The target was a protein tyrosine phosphatase, with this sequence: MLPQSVPTTPDIENAELTPILPFLFLGNEQDAQDLDTMQRLNIGYVINVTTHLPLYHYEKGLFNYKRLPATDSNKQNLRQYFEEAFEFIEEAHQCGKGLLIHCQAGVSRSATIVIAYLMKHTRMTMTDAYKFVKGKRPIISPNLNFMGQLLESSECNKYFYLNDSNQH

The starting design was a minibinder of 79 residues: SRKEIAKRQIDEMAFLLDYGIDEMKEKKEAGELSEESIKIAKESIKKAKKIVKAAYKSGVVTKAVFQEFMATMRKLAAQ

The predicted pose of the binder on its target:
Amino acid sequence: MLPQSVPTTPDIENAELTPILPFLFLGNEQDAQDLDTMQRLNIGYVINVTTHLPLYHYEKGLFNYKRLPATDSNKQNLRQYFEEAFEFIEEAHQCGKGLLIHCQAGVSRSATIVIAYLMKHTRMTMTDAYKFVKGKRPIISPNLNFMGQLLESSECNKYFYLNDSNQH
Amino acid sequence: SRKEIAKRQIDEMAFLLDYGIDEMKEKKEAGELSEESIKIAKESIKKAKKIVKAAYKSGVVTKAVFQEFMATMRKLAAQ
């Protein structure tokens, strides 16, 4: 679905927490603070994709936390985190719990990891996974560096990129 | 098949180029677009065309896929 002409500065801070899969939720720092909603959605796992935001309810013992330290920058390597993020998401799923993945705004860092997860576990292309997540959370806009890392991690990309010696 | 894999890779590459052009348009409207970004975008389109032309000459890419890709590149270059 193509949204109507979206303002250049969409209302990012008022964006609602987004269910991507029945057990996987994408949100911002406000969502990570919202204990009532997290409990109502059966969230038991939280991934924090920031260097500086707190693990807001760590002391309560209600959630399993994983911090993936990252900035929303053209130099940040998110690809290094993909496998450990996927394992944590799968752990939540196997335990029958939801997982919230968030960064500050839920637009770039955490969205990138969600897209990568879909590419791995549903075998979607980068393009299809991006469109799937964008359709559910229209404010996502991973930076170009992160989009490049998604393409490089794609098994489909091997044919042209680094395996040409084996593809004649 | 090798042809199906090649088509998917070409489509992914085209999407990423389009995404980058859209990002440049947003920066232009915000007054933040640099000449260096424009040059990189043009070079990226040129490089993608070389890759796909080589794949077409080698028989990995069909004529239909090649023609669709070139049409997409013309559209992007016009932006």

The site took in a helical stretch of the target around M126, T127 and Y130, a largely hydrophobic patch from P142 to L151, and a loop carrying Y159 and F160. The binder's first helix lay across it, presenting Q9, E12, F15, L16 and Y19. Every structure and effect described here came from computational prediction, not measurement.

The first step made two edits to the binder, R8→K and F15→Y, and the predicted effect was strongly negative. Binder R8 had only grazed target C156, whereas F15 had rested against target M126, T127 and Y130. The edited design could not be placed reliably on the target. The starting design remained the baseline, meaning the best design so far.

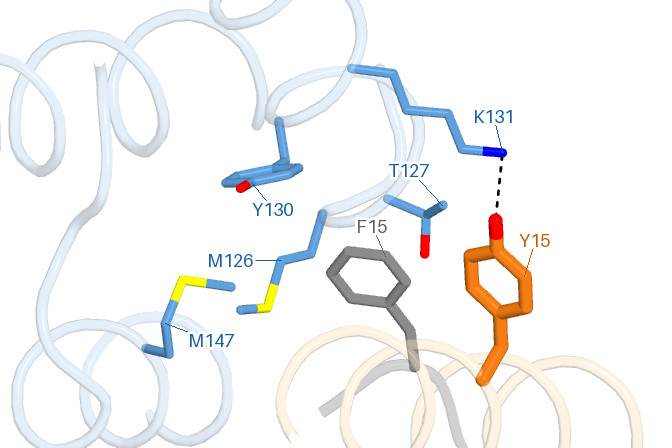
F15→Y, with the old side chain in gray, the new one in orange, and target M126, T127, Y130 and M147 in blue. Throughout, dashed lines are the polar contacts of just the one model drawn; only those that persist from model to model count as bonds in the text.

Step two took F15→Y alone, which was also predicted to bind far worse. Again no dependable model of the complex emerged, so a single added hydroxyl was enough to do the damage. Perhaps the space beside target M126, T127 and Y130 could not accommodate a longer side chain with a polar tip.

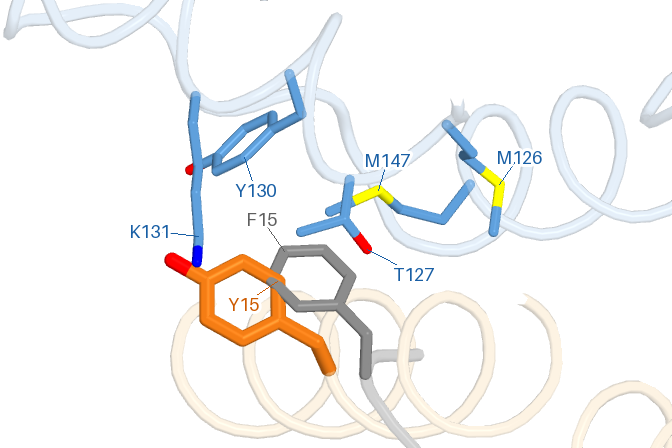
F15→Y beside target M126, T127, Y130 and K131.

Next came E12→D, predicted to improve binding. Binder E12 had hydrogen-bonded to the backbone of target M126 and T127 and to the T127 side chain. Aspartate kept those bonds and the packing against target M126 and L151, giving up contact with T125. Backbone NH groups at the start of a helix are natural partners for a carboxylate, and the shorter side chain may have reached them with less flexibility to lose. This design became the baseline.

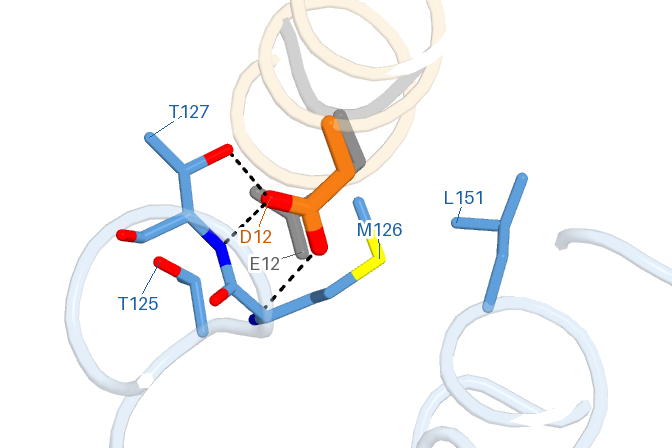
E12→D with target T125, M126, T127 and L151.

In step four, Y19→D was predicted to destabilize the complex severely. The binder's tyrosine had lain against target Y130, P142 and M147 and hydrogen-bonded to the P142 backbone. With aspartate, the binder's position became uncertain. A small, charged group was probably a poor substitute for a ring on such a nonpolar surface.

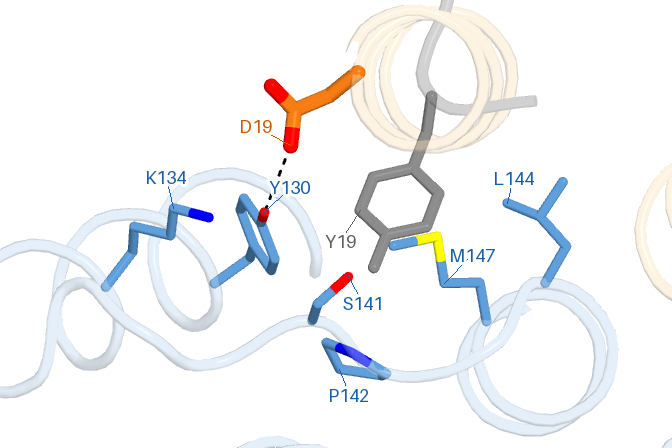
Y19→D among target Y130, P142, L144 and M147.

Step five paired D12→E with L16→I, and the design was predicted to bind much worse. Glutamate still hydrogen-bonded to target M126 and T127 and added a bond to T125, while isoleucine touched target M147 and L151 as leucine had. Elsewhere, binder I5 left target C156. These contacts hardly explained so large a loss; the longer acid, the branching of isoleucine near the backbone, or both may have contributed.

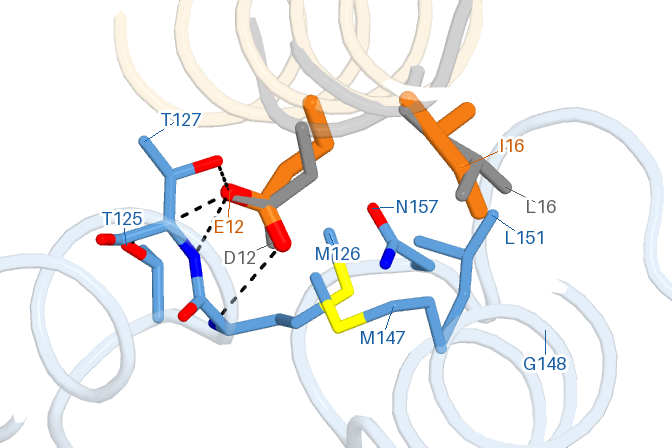
D12→E and L16→I facing target M126, T127, M147 and L151.

The sixth step combined R8→S and Y19→F, with a large positive predicted effect. Binder R8 had leaned on target T125, which serine scarcely reached. Phenylalanine gave up the hydrogen bond to the target's P142 backbone, but stayed against Y130, P142 and M147 and added L144. The binder settled differently, bringing its F15 onto target M147 and its L16 onto target L144 and G148. Fuller hydrophobic packing was a plausible cause, although neither edit was tested alone. Both joined D12 in the new baseline.

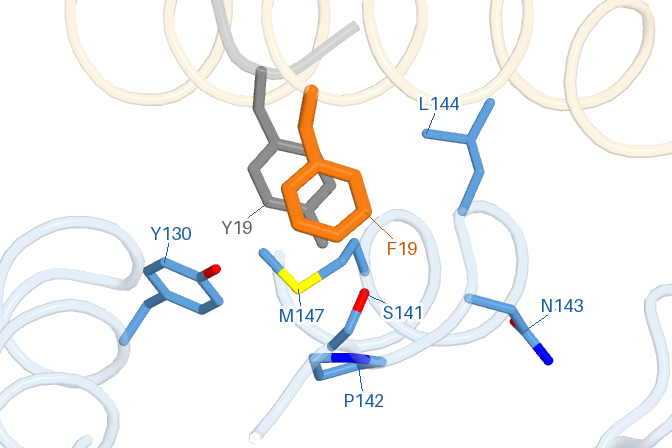
Y19→F among target Y130, P142, L144 and M147.

With F15→H and F19→Y, step seven left predicted binding about the same. Histidine stayed against target T127 and Y130, traded M147 for M126, and hydrogen-bonded to T127. Tyrosine restored the bond to the target's P142 backbone, while binder V60 and V61 lost contacts with target Y161. Gains and losses may have cancelled, and the baseline stood.

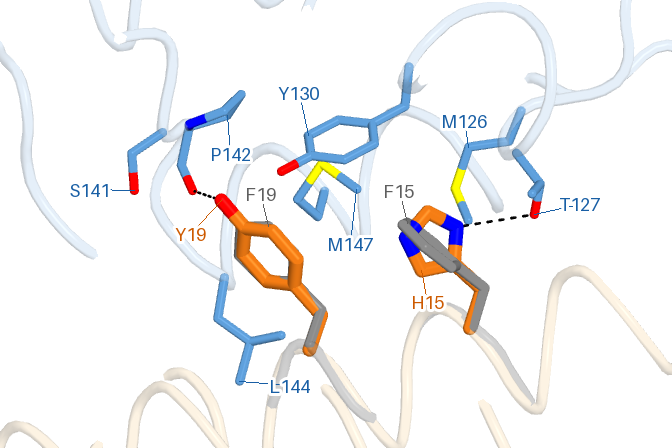
F15→H and F19→Y with target T127, Y130, P142 and M147.

Step eight, I5→V with D11→F, was predicted to impair binding greatly. Valine met target C156 and Y159 just as isoleucine had, and binder residue 11 only brushed target T127 in either form. Yet the binder moved, separating its F15 from target M147 and its L16 from target G148, and breaking the bond from its E23 to the target's L144 backbone. The local contacts did not reveal why.

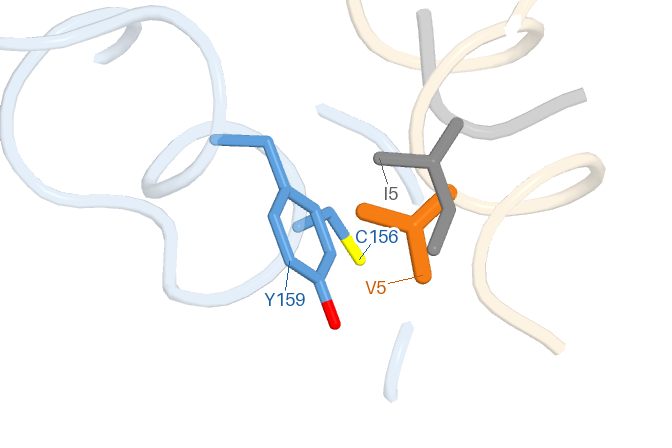
I5→V next to target C156 and Y159.

For R2→K and E26→D in step nine, the predicted effect was sharply negative. Binder R2 had made only glancing contact with target Q167; lysine had no lasting partner, nor did either acid at position 26. Even so, the binder shifted, and its I5, F15 and L16 came off target Y159, M147 and L144, respectively. Neither edited site offered a clear explanation.

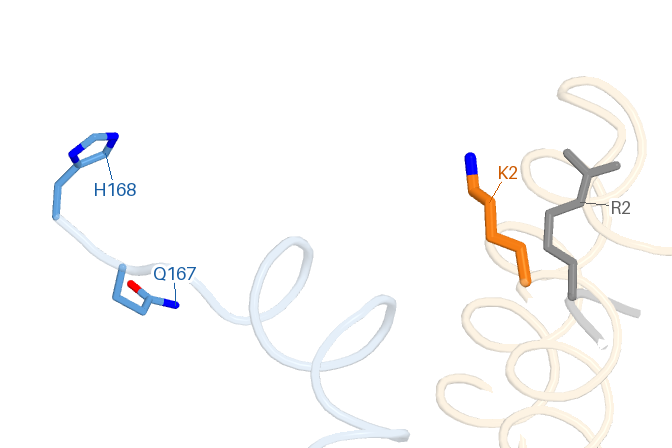
R2→K with target Q167 and H168.

Step ten was S8→A, and predicted binding was essentially unchanged. Like serine, alanine just skimmed target T125 and C156, suggesting that the serine hydroxyl contributed little. The baseline kept S8.

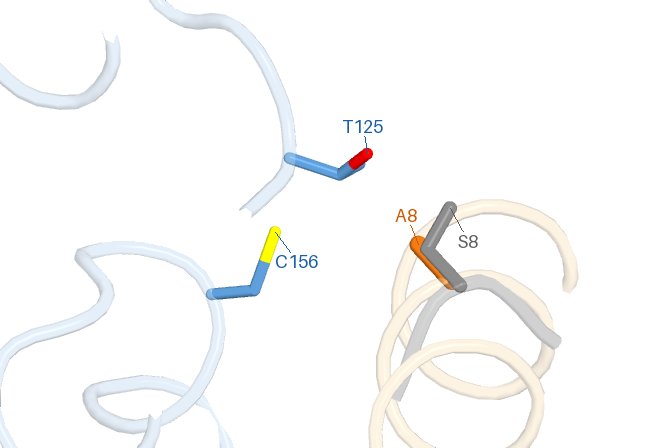
S8→A near target T125 and C156.

In step eleven, M13→A and A78→Q were predicted to destabilize the complex markedly. Binder residue 13 was at the fringe of target L151 before and after. On the binder's third helix, A78 had made a backbone hydrogen bond to target N74, which vanished with glutamine. As the binder repositioned, its I5 and Q9 lost contacts with target C156. Methionine might have supported the binder's own fold, but the two effects could not be separated.

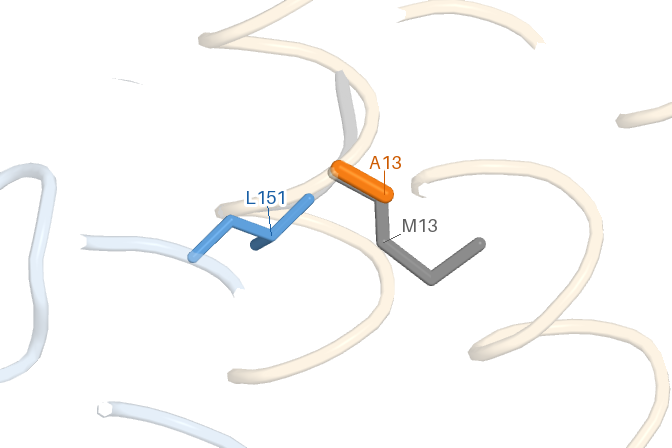
M13→A near target L151.

Step twelve made the single edit D12→E, and this design was predicted to bind far worse. The hydrogen bonds to target M126 and T127 survived, but the side chain's packing moved from target L151 to T125. The binder shifted too, and its I5, F15 and L16 lost target Y159, M147 and G148, respectively. It seemed that keeping the same bonds with an extra methylene displaced the rest of the helix.

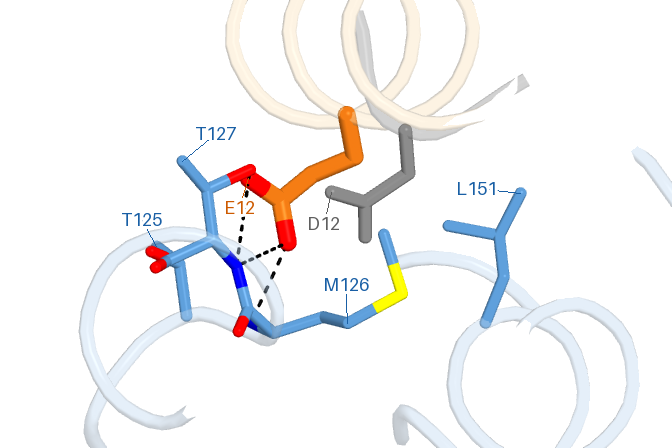
D12→E with target T125, M126, T127 and L151.

F15→L and K63→R followed in step thirteen, with a roughly neutral predicted effect. Leucine held on to target T127 and Y130 and exchanged M147 for M126. Arginine kept lysine's contact with target F160, adding Y161 and a backbone hydrogen bond to D164. Against that, binder F19 and M73 drew away from target L144. Neither edit was carried forward.

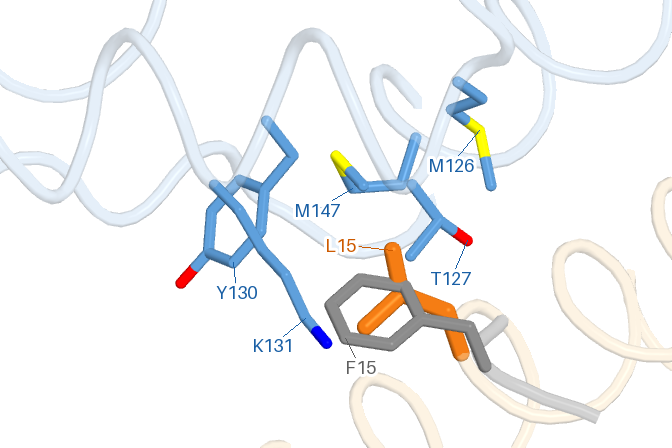
F15→L beside target M126, T127, Y130 and M147.

Step fourteen brought I5→L and K63→E, together predicted to impair binding severely. Leucine retained target Y159 but not C156, and glutamate lost the contact lysine had made with target F160. The binder moved, loosening the packing of its F15 and L16. Both edits thinned the contacts on the same side of the site, so either could have mattered.

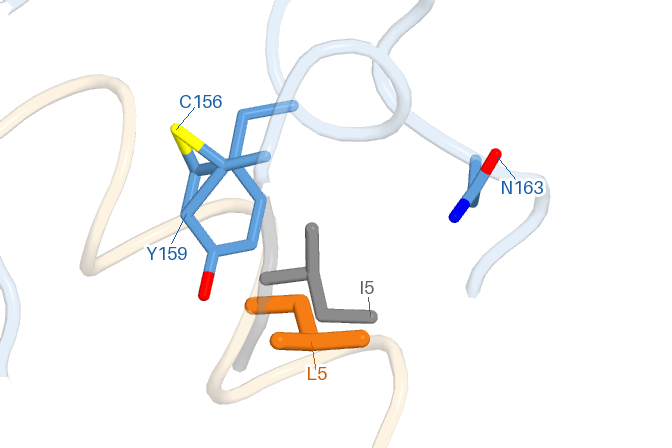
I5→L with target C156, Y159 and N163.

In step fifteen, F15→L with V60→I was predicted to bind about as well as the baseline. Leucine covered target T127, Y130 and M147, as phenylalanine had, and also reached M126. Isoleucine in the binder's loop lost valine's contact with target Y161. The baseline was retained, but an aromatic ring again appeared dispensable at binder position 15.

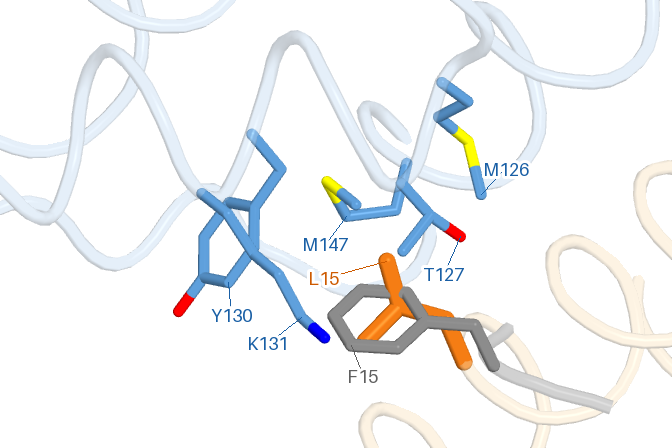
F15→L among target M126, T127, Y130 and M147.

The edits of step sixteen, D12→Q and E26→N, had a strongly negative predicted effect. Glutamine still bonded to the backbone of target M126, but lost aspartate's bonds to the backbone and side chain of T127, and the binder shifted. Binder residue 26 had no stable target contact either way. The longer, uncharged side chain at position 12 was the likelier cause, though it was not isolated.

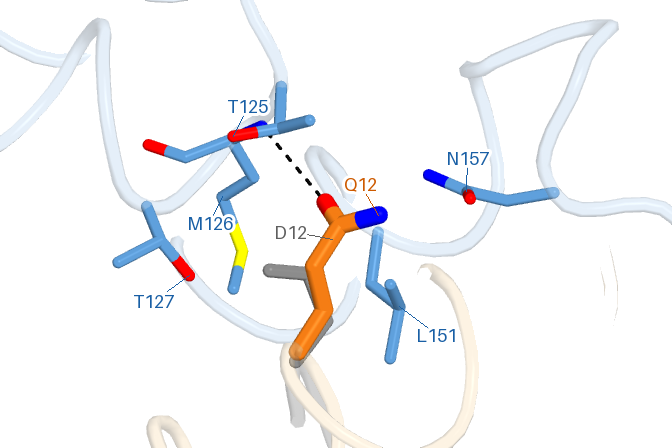
D12→Q with target T125, M126, T127 and L151.

In step seventeen, D12→K was predicted to destabilize the complex drastically. Where aspartate had bonded to target M126 and T127, lysine left the binder with no reliable placement at all. Its amine donates hydrogen bonds, so it presumably could not stand in for an acceptor facing backbone NH groups.

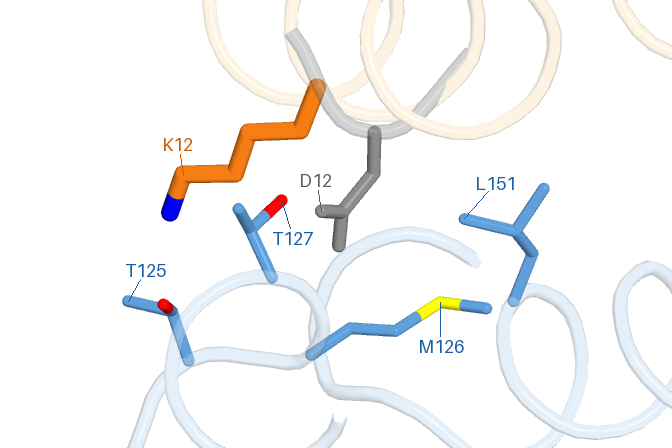
D12→K beside target T125, M126, T127 and L151.

Step eighteen joined E26→D to M73→Q, giving a design predicted to bind much worse. Binder residue 26 remained without a steady partner. Binder M73 had rested on target L144, and glutamine did not. The binder moved, and its L16 and E23 also lost their hold on target L144. Removing hydrophobic cover there may have been costly, but E26→D had also featured in the loss at step nine and could not be dismissed.

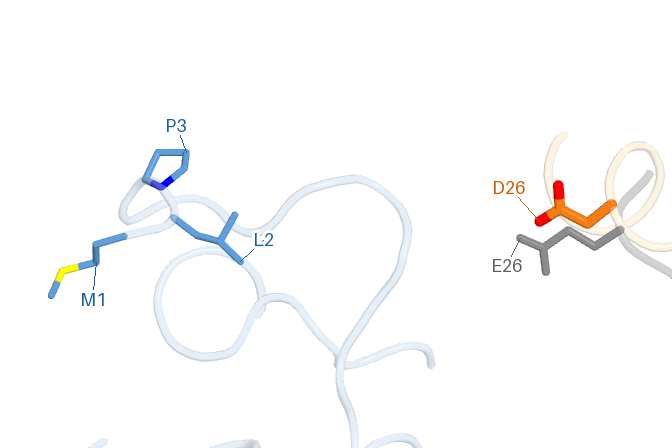
E26→D with target M1, L2 and P3.

The best design overall was therefore the one from step six, carrying R8→S, E12→D and Y19→F. Its interface was modelled with confidence, and it was predicted to bind far better than the start.

Its sequence was: SRKEIAKSQIDDMAFLLDFGIDEMKEKKEAGELSEESIKIAKESIKKAKKIVKAAYKSGVVTKAVFQEFMATMRKLAAQ

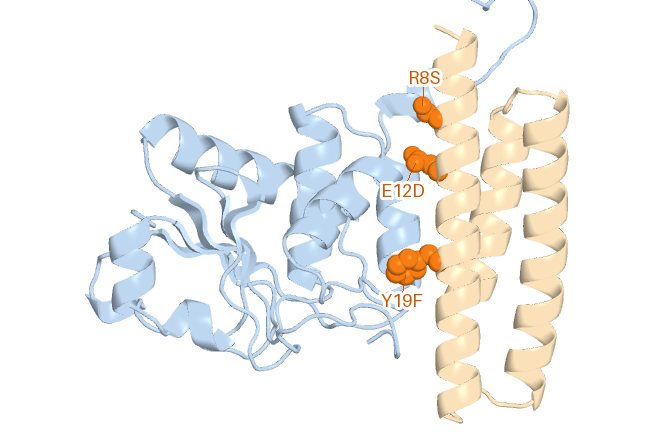
The whole final complex, with the target in pale blue, the binder in pale orange, and the side chains from R8→S, E12→D and Y19→F as orange spheres.

So what did this target want from a binder? Most clearly, the predictions favored a short acid at binder position 12, bonded to target M126 and T127. Glutamate and lysine fared worse there, as did the design containing glutamine. Further along the helix, they favored hydrophobic side chains over target Y130, L144, M147 and L151: leucine at binder position 16, and a ring at 19, where phenylalanine was in the best design and tyrosine remained workable. Binder position 15 accepted phenylalanine or, alongside other edits, leucine or histidine, while serine and alanine served about equally at 8.

Around that core, the favored design set binder I5 and Q9 against target C156, binder V61, K63 and F66 against target F160, and binder M73 and L76 against target L144, with a salt bridge from binder R74 to target E152. The predictions argued against tyrosine at binder position 15, aspartate at 19, and a longer or positive side chain at 12. They also counselled care at the margins, where even mild-looking pairs of edits came with a displaced binder and much weaker predicted binding.